A surface rich in arginine and tyrosine poses a mixed chemical problem: a binder must accommodate flexible positive charges and cover aromatic rings, while repaying the cost of displacing water from both. The target here, a Phage-Barnase-EndoU-ColicinE5/D-RelE like nuclease 3 domain-containing protein from Clostridium, presented such a surface.

Target sequence: MRSYYKAYKKVGKIETSLAEKIEVMCYGCVYISPGVIRHIIRRHSKQLSRNVKDNLINVIESILKDPDYIGTKIKENNRITIEFVKKVDSILLLGMEVDKDEGYIYVSTLYPITKSKIDNKIYGGKLLSCSIE

Starting binder, 68 residues: QTWEEIVENAGEKIDDIENKIEENKGNKKKVKKLKKEKKDVIKDAMKKFDSEDDFKKAVKAEYRGLFF

The binder's first helix lay against a target helix bearing R38, H39, R42 and R43. Its third helix and the following loop reached from target Y4, past G35, to the strand residues D99 and Y106. All structures and outcomes were computed predictions, not measurements. Each variant was made from the best design so far, called the parent sequence, and all substitutions were in the binder.

## Variant 1: D15Q and N19Q

D15Q with N19Q greatly reduced predicted target engagement relative to the parent sequence. In the first helix, D15 had formed a salt bridge with target R42 and a hydrogen bond to H39, while binder N19 had hydrogen-bonded to target R43 and the R42 backbone. The variant could not be placed reliably, and either longer side chain might have disrupted this network.

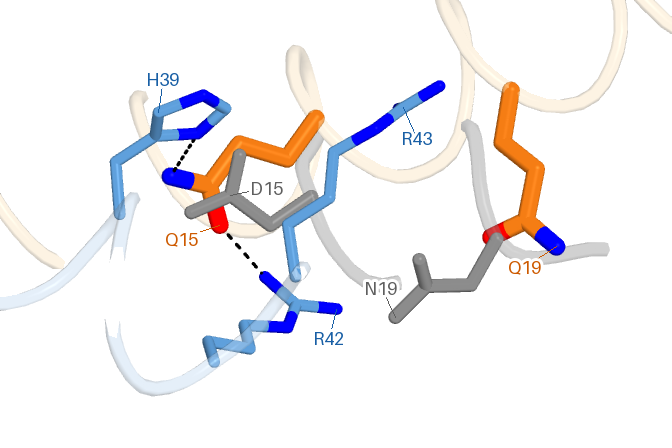
D15Q and N19Q beside target H39, R42 and R43, with old side chains gray, new ones orange and target residues blue. Only one of the repeated predictions is pictured each time, with dashes for its possible hydrogen bonds; the text follows the consensus of the predictions, so the two can differ.

## Variant 2: E18D and E62M

For the E18D and E62M variant, the predicted strength of binding grew. Binder D18 still rested against target R43. In the third helix, M62 gave up salt bridges to target K6 and R38 but kept the packing on K6 and G35 and the backbone hydrogen bonds to S33 and G35. Binder W3 also gained contact with K6. The lost salt bridges thus appeared dispensable, and both substitutions were carried forward.

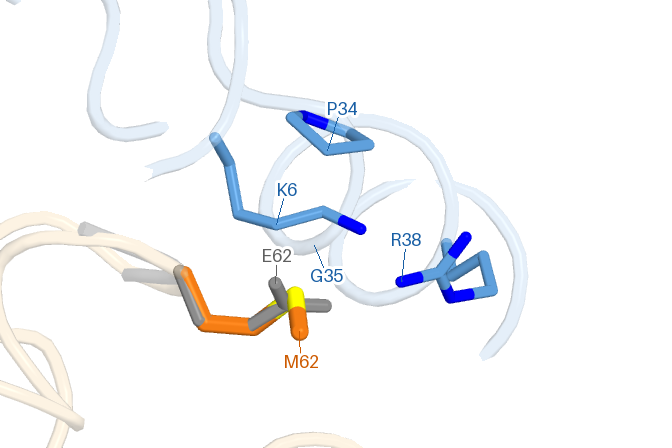
E62M with target K6, P34, G35 and R38.

## Variant 3: D15E

Computed binding for D15E was far weaker than for the parent sequence. Aspartate had nestled against target H39, R42 and R43, whereas glutamate yielded no dependable complex. Since the charge was conserved, the extra methylene probably put the carboxylate out of register with its partners.

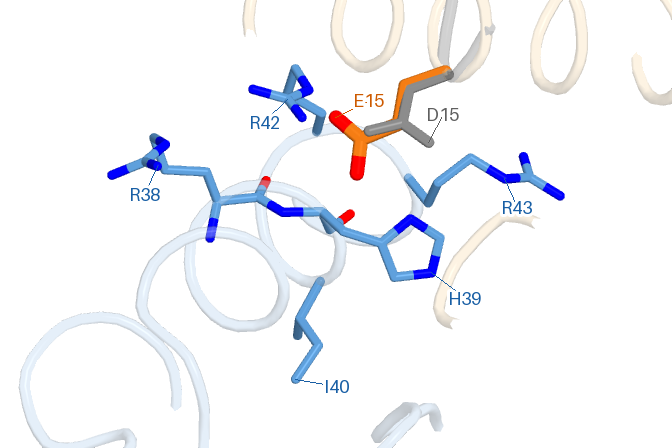
D15E overlaid on the parent pose, with target R38, H39, I40, R42 and R43.

## Variant 4: D53K and R64G

D53K with R64G improved predicted engagement. In the third helix, K53 reached target M1, where aspartate had made no lasting contact. In the loop, G64 surrendered arginine's salt bridge to target D99 and only grazed Y8, S33 and Y106, while binder W3 lost its contact with target K6. These losses did not explain the gain, although glycine may have relaxed the loop. Both substitutions were kept.

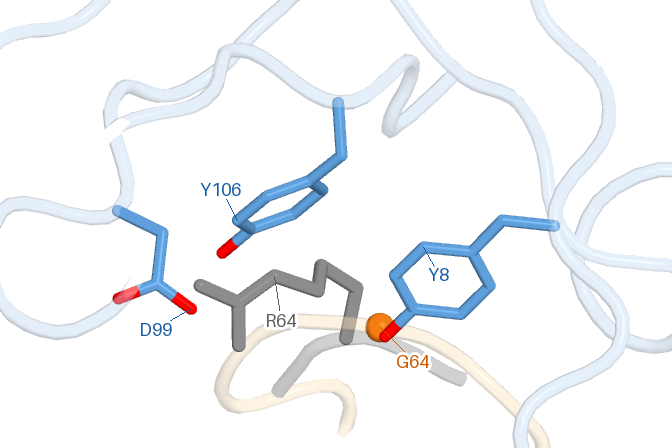
R64G with target Y8, D99 and Y106.

## Variant 5: D18M and Y63F

For the D18M and Y63F variant, modelled binding strength shrank sharply. M18 scarcely reached target R43, with which D18 had formed a salt bridge. Binder F63 still covered target G35 but lacked the hydroxyl that had bonded to R42. Each substitution removed a polar partner from an arginine, so either could have been responsible.

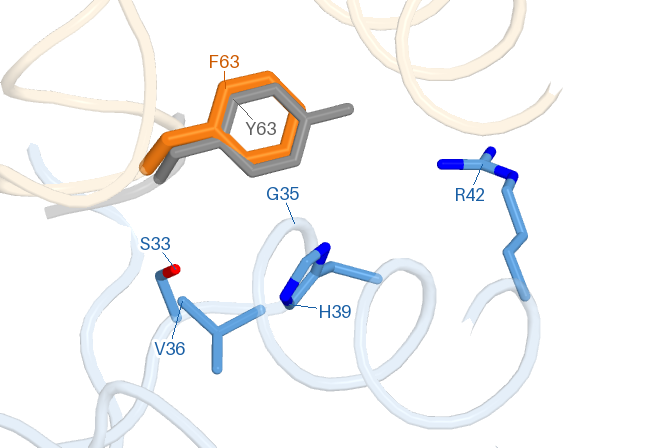
Y63F with target S33, G35, V36, H39 and R42.

## Variant 6: G11Q and G65E

Much weaker binding was computed for G11Q with G65E. G11, in the first helix, had only brushed target R42, as the loop residue G65 had brushed target Y106. No reliable arrangement emerged for the variant. Added side chains might have caused crowding or restricted the backbone, but the sparse contacts left the cause open.

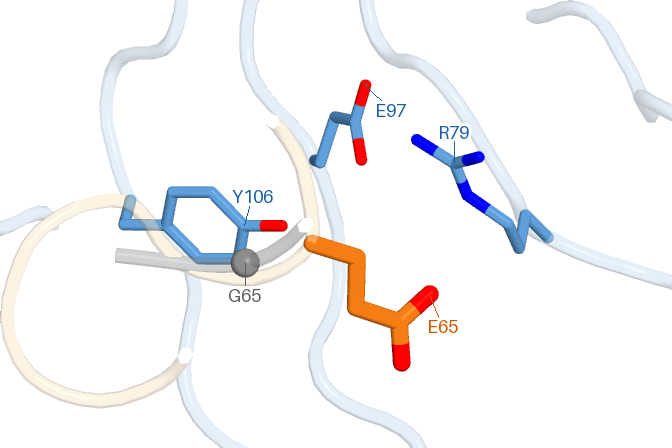
G65E with target R79, E97 and Y106.

## Variant 7: F49V and Y63L

F49V with Y63L strongly reduced predicted engagement. The loop residue F49 had lain against target Y4, and binder Y63 had covered target G35 while bonding to R42. The variant's placement was uncertain. Smaller aliphatic groups could supply neither the ring surfaces nor the hydroxyl, a plausible reason for the decline.

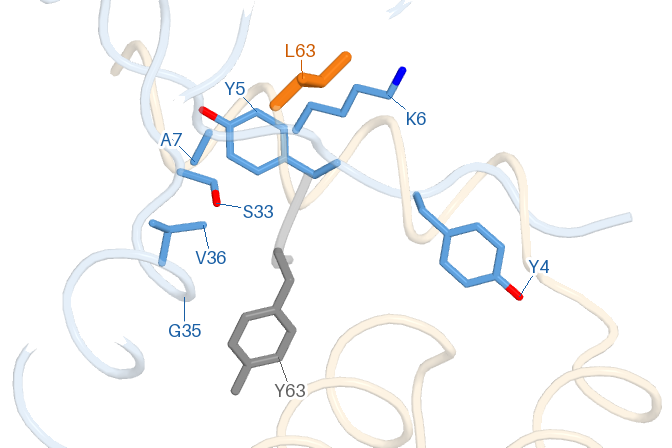
Y63L overlaid on the parent pose, with target Y4 to A7, S33, G35 and V36.

## Variant 8: E22Y and K53M

For the E22Y and K53M variant, the predicted strength of binding shrank. Y22, in the first helix, lost glutamate's salt bridge to target R43 and found no steady partner, and binder N19 stopped packing on that arginine. M53 touched target M1 as lysine had, making position 22 the likelier cause, though it was not tested alone.

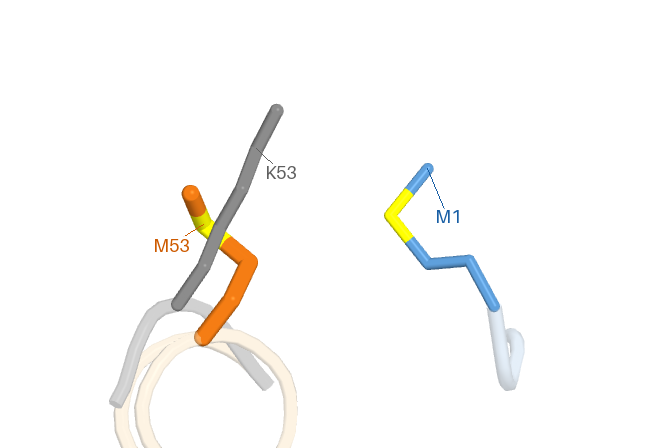
K53M with target M1.

## Variant 9: D15Q and A61W

Computed binding for D15Q with A61W was far weaker. Glutamine removed the charge facing target R42, while tryptophan put a large ring in the third helix where alanine had fitted against target K6. Without a trustworthy model of the complex, lost pairing could not be separated from crowding.

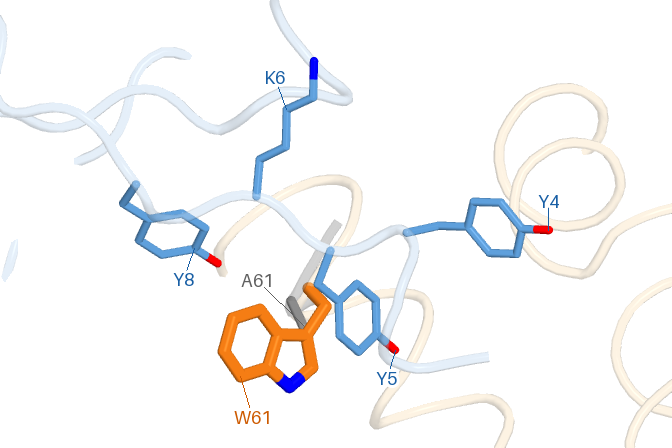
A61W with target Y4, Y5, K6 and Y8.

## Variant 10: W3Y and Y63W

W3Y with Y63W greatly reduced modelled engagement. Binder W3 had rested on target Y4, and binder Y63 had linked target G35 and R42. The new contacts could not be assigned with confidence. Both positions remained aromatic, which suggested that ring shape or hydrogen-bond geometry mattered at one or both.

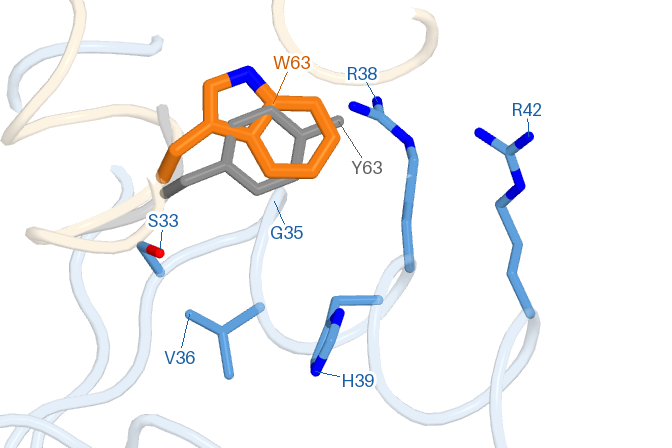
Y63W with target S33, G35, V36, R38, H39 and R42.

## Variant 11: G65F and L66P

For the G65F and L66P variant, predicted binding strength persisted at about the same level. Both original loop residues had merely skimmed target Y106. F65 now lay against target E97 and S108, and P66 grazed target R79. Binder Y63 gained contact with target V36 but lost its bond to R42, and binder F49 left target Y4. Gains and losses may have cancelled, and the parent sequence was retained.

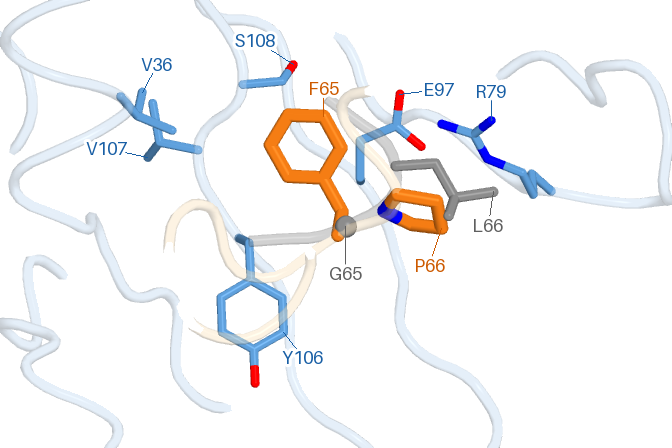
G65F and L66P with target V36, R79, E97, Y106, V107 and S108.

## Variant 12: A58M and A61D

Far weaker binding was computed for A58M with A61D. These third-helix alanines had sat against target Y4 and K6, respectively, and the variant had no well-defined placement. Alanine lets a helix approach closely, so added bulk or a partly buried carboxylate could have spoiled the fit.

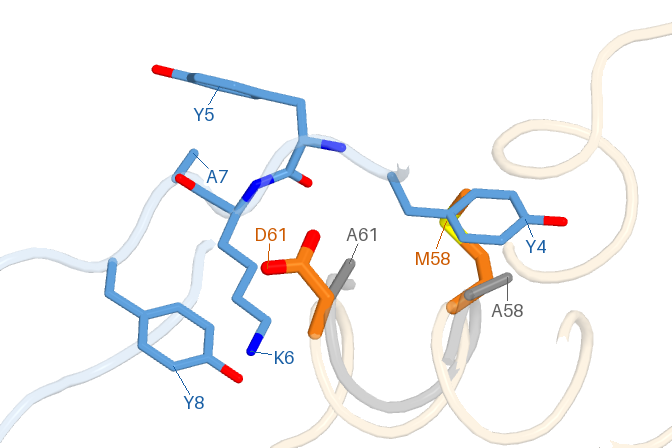
A58M and A61D overlaid on the parent pose, with target Y4 to Y8.

## Variant 13: L66V

L66V improved predicted engagement relative to the parent sequence. Leucine had made only glancing contact with target Y106, whereas valine settled against H39 and S108. Binder Y63 also gained contact with H39, and the backbone of binder G65 bonded to target R79. The shorter, β-branched side chain apparently seated the loop better, and it was carried forward.

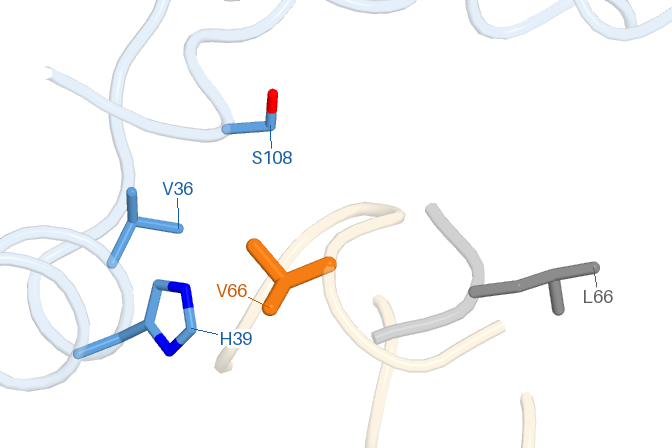
L66V, with the earlier binder overlaid on the new pose, beside target V36, H39 and S108.

## Variant 14: F67D

For the F67D variant, expected binding strength stayed about the same. The loop phenylalanine had hardly touched target H39, while aspartate formed a salt bridge with R79. Binder K60, M62 and G64 gained contacts with target E102, P34 and S33, respectively, but binder G65 lost its backbone bonds to target R79 and Y106. The exchange seemed to bring no net benefit and was not kept.

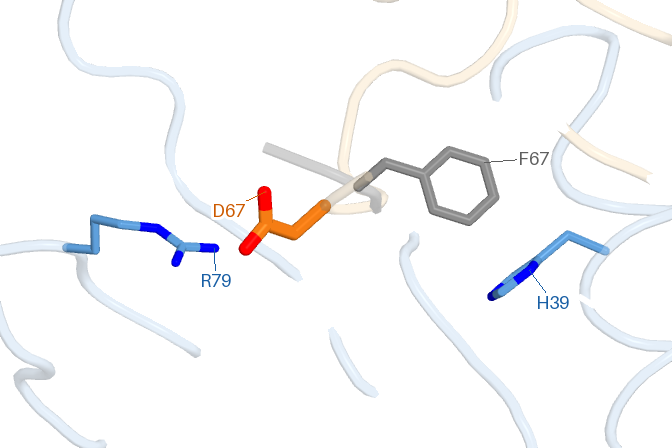
F67D with target H39 and R79.

## Variant 15: D18F and A61V

Computed binding for D18F with A61V was much weaker. F18 still lay on target R43 but could not form the salt bridge, and V61 touched target Y4 as alanine had. Binder F67 gained contact with target H39, while binder G65 lost both backbone bonds. Either the missing charge or valine's bulk could have shifted the interface.

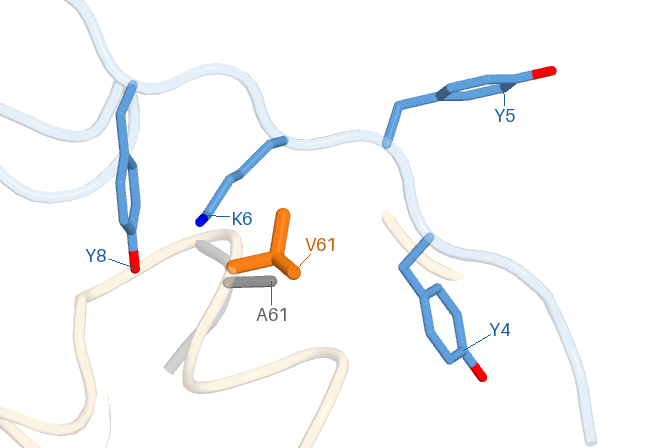
A61V with target Y4, Y5, K6 and Y8.

## Variant 16: D15Q

D15Q alone greatly reduced predicted engagement. Aspartate's contacts with target H39, R42 and R43 gave way to an uncertain placement, so this substitution could by itself have accounted for variants 1 and 9. Glutamine and glutamate are both longer than aspartate, pointing to length as their shared defect.

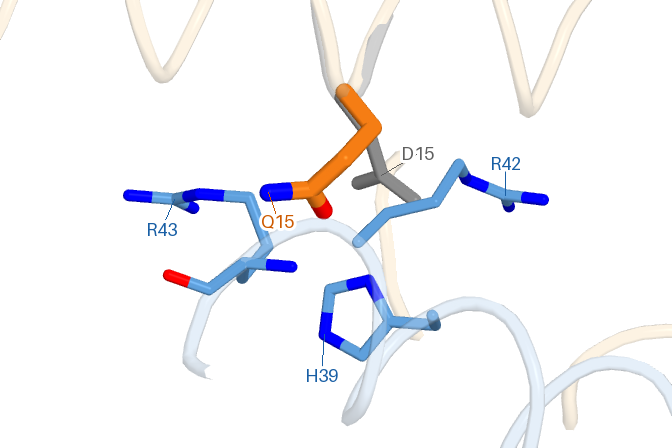
D15Q overlaid on the parent pose, with target H39, R42 and R43.

## Variant 17: W3Y and N19Y

For the W3Y and N19Y variant, predicted binding strength fell steeply. No reliable complex was obtained. Tyrosine probably could not reproduce asparagine's short-range bonds to target R43 and the R42 backbone, but altered packing of binder position 3 on target Y4 remained another explanation.

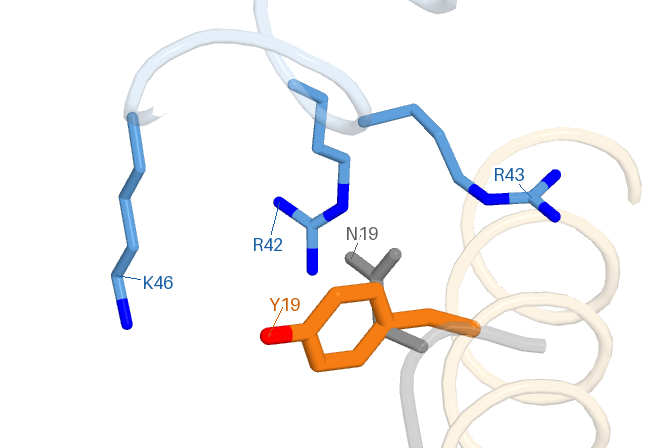
N19Y with target R42, R43 and K46.

## The resulting design

The best design was variant 13, which carried E18D, D53K, E62M, R64G and L66V. Its interface was confidently modelled, and its predicted binding was far better than that of the starting binder.

Final sequence: QTWEEIVENAGEKIDDIDNKIEENKGNKKKVKKLKKEKKDVIKDAMKKFDSEKDFKKAVKAMYGGVFF

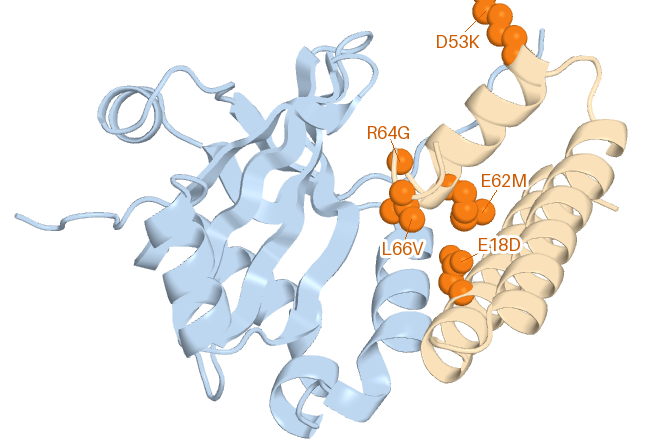
The final complex, with the target pale blue, the binder pale orange and the side chains that differ from the start as orange spheres.

The predictions favored an acidic, polar first helix facing the target's arginines. Binder D15 was the clearest requirement, since neither glutamate nor glutamine could replace it. Around it, binder E8 paired with target R38 and R42, and binder D18, N19 and E22 engaged target R43. Variants with hydrophobic or aromatic residues at those last three positions fared worse, although each carried a second substitution.

Elsewhere, paired substitutions suggested keeping binder W3 and F49 and the small A58 and A61 around target Y4, and binder Y63 with its hydroxyl toward target R42. Binder positions 62 and 64 did not need a charge, and compact valine was preferred to leucine at 66. Overall, the predictions argued against lengthening residue 15, depriving target R43 of its acidic partners or enlarging the two alanines, and they did not reward new loop contacts gained at the expense of existing hydrogen bonds.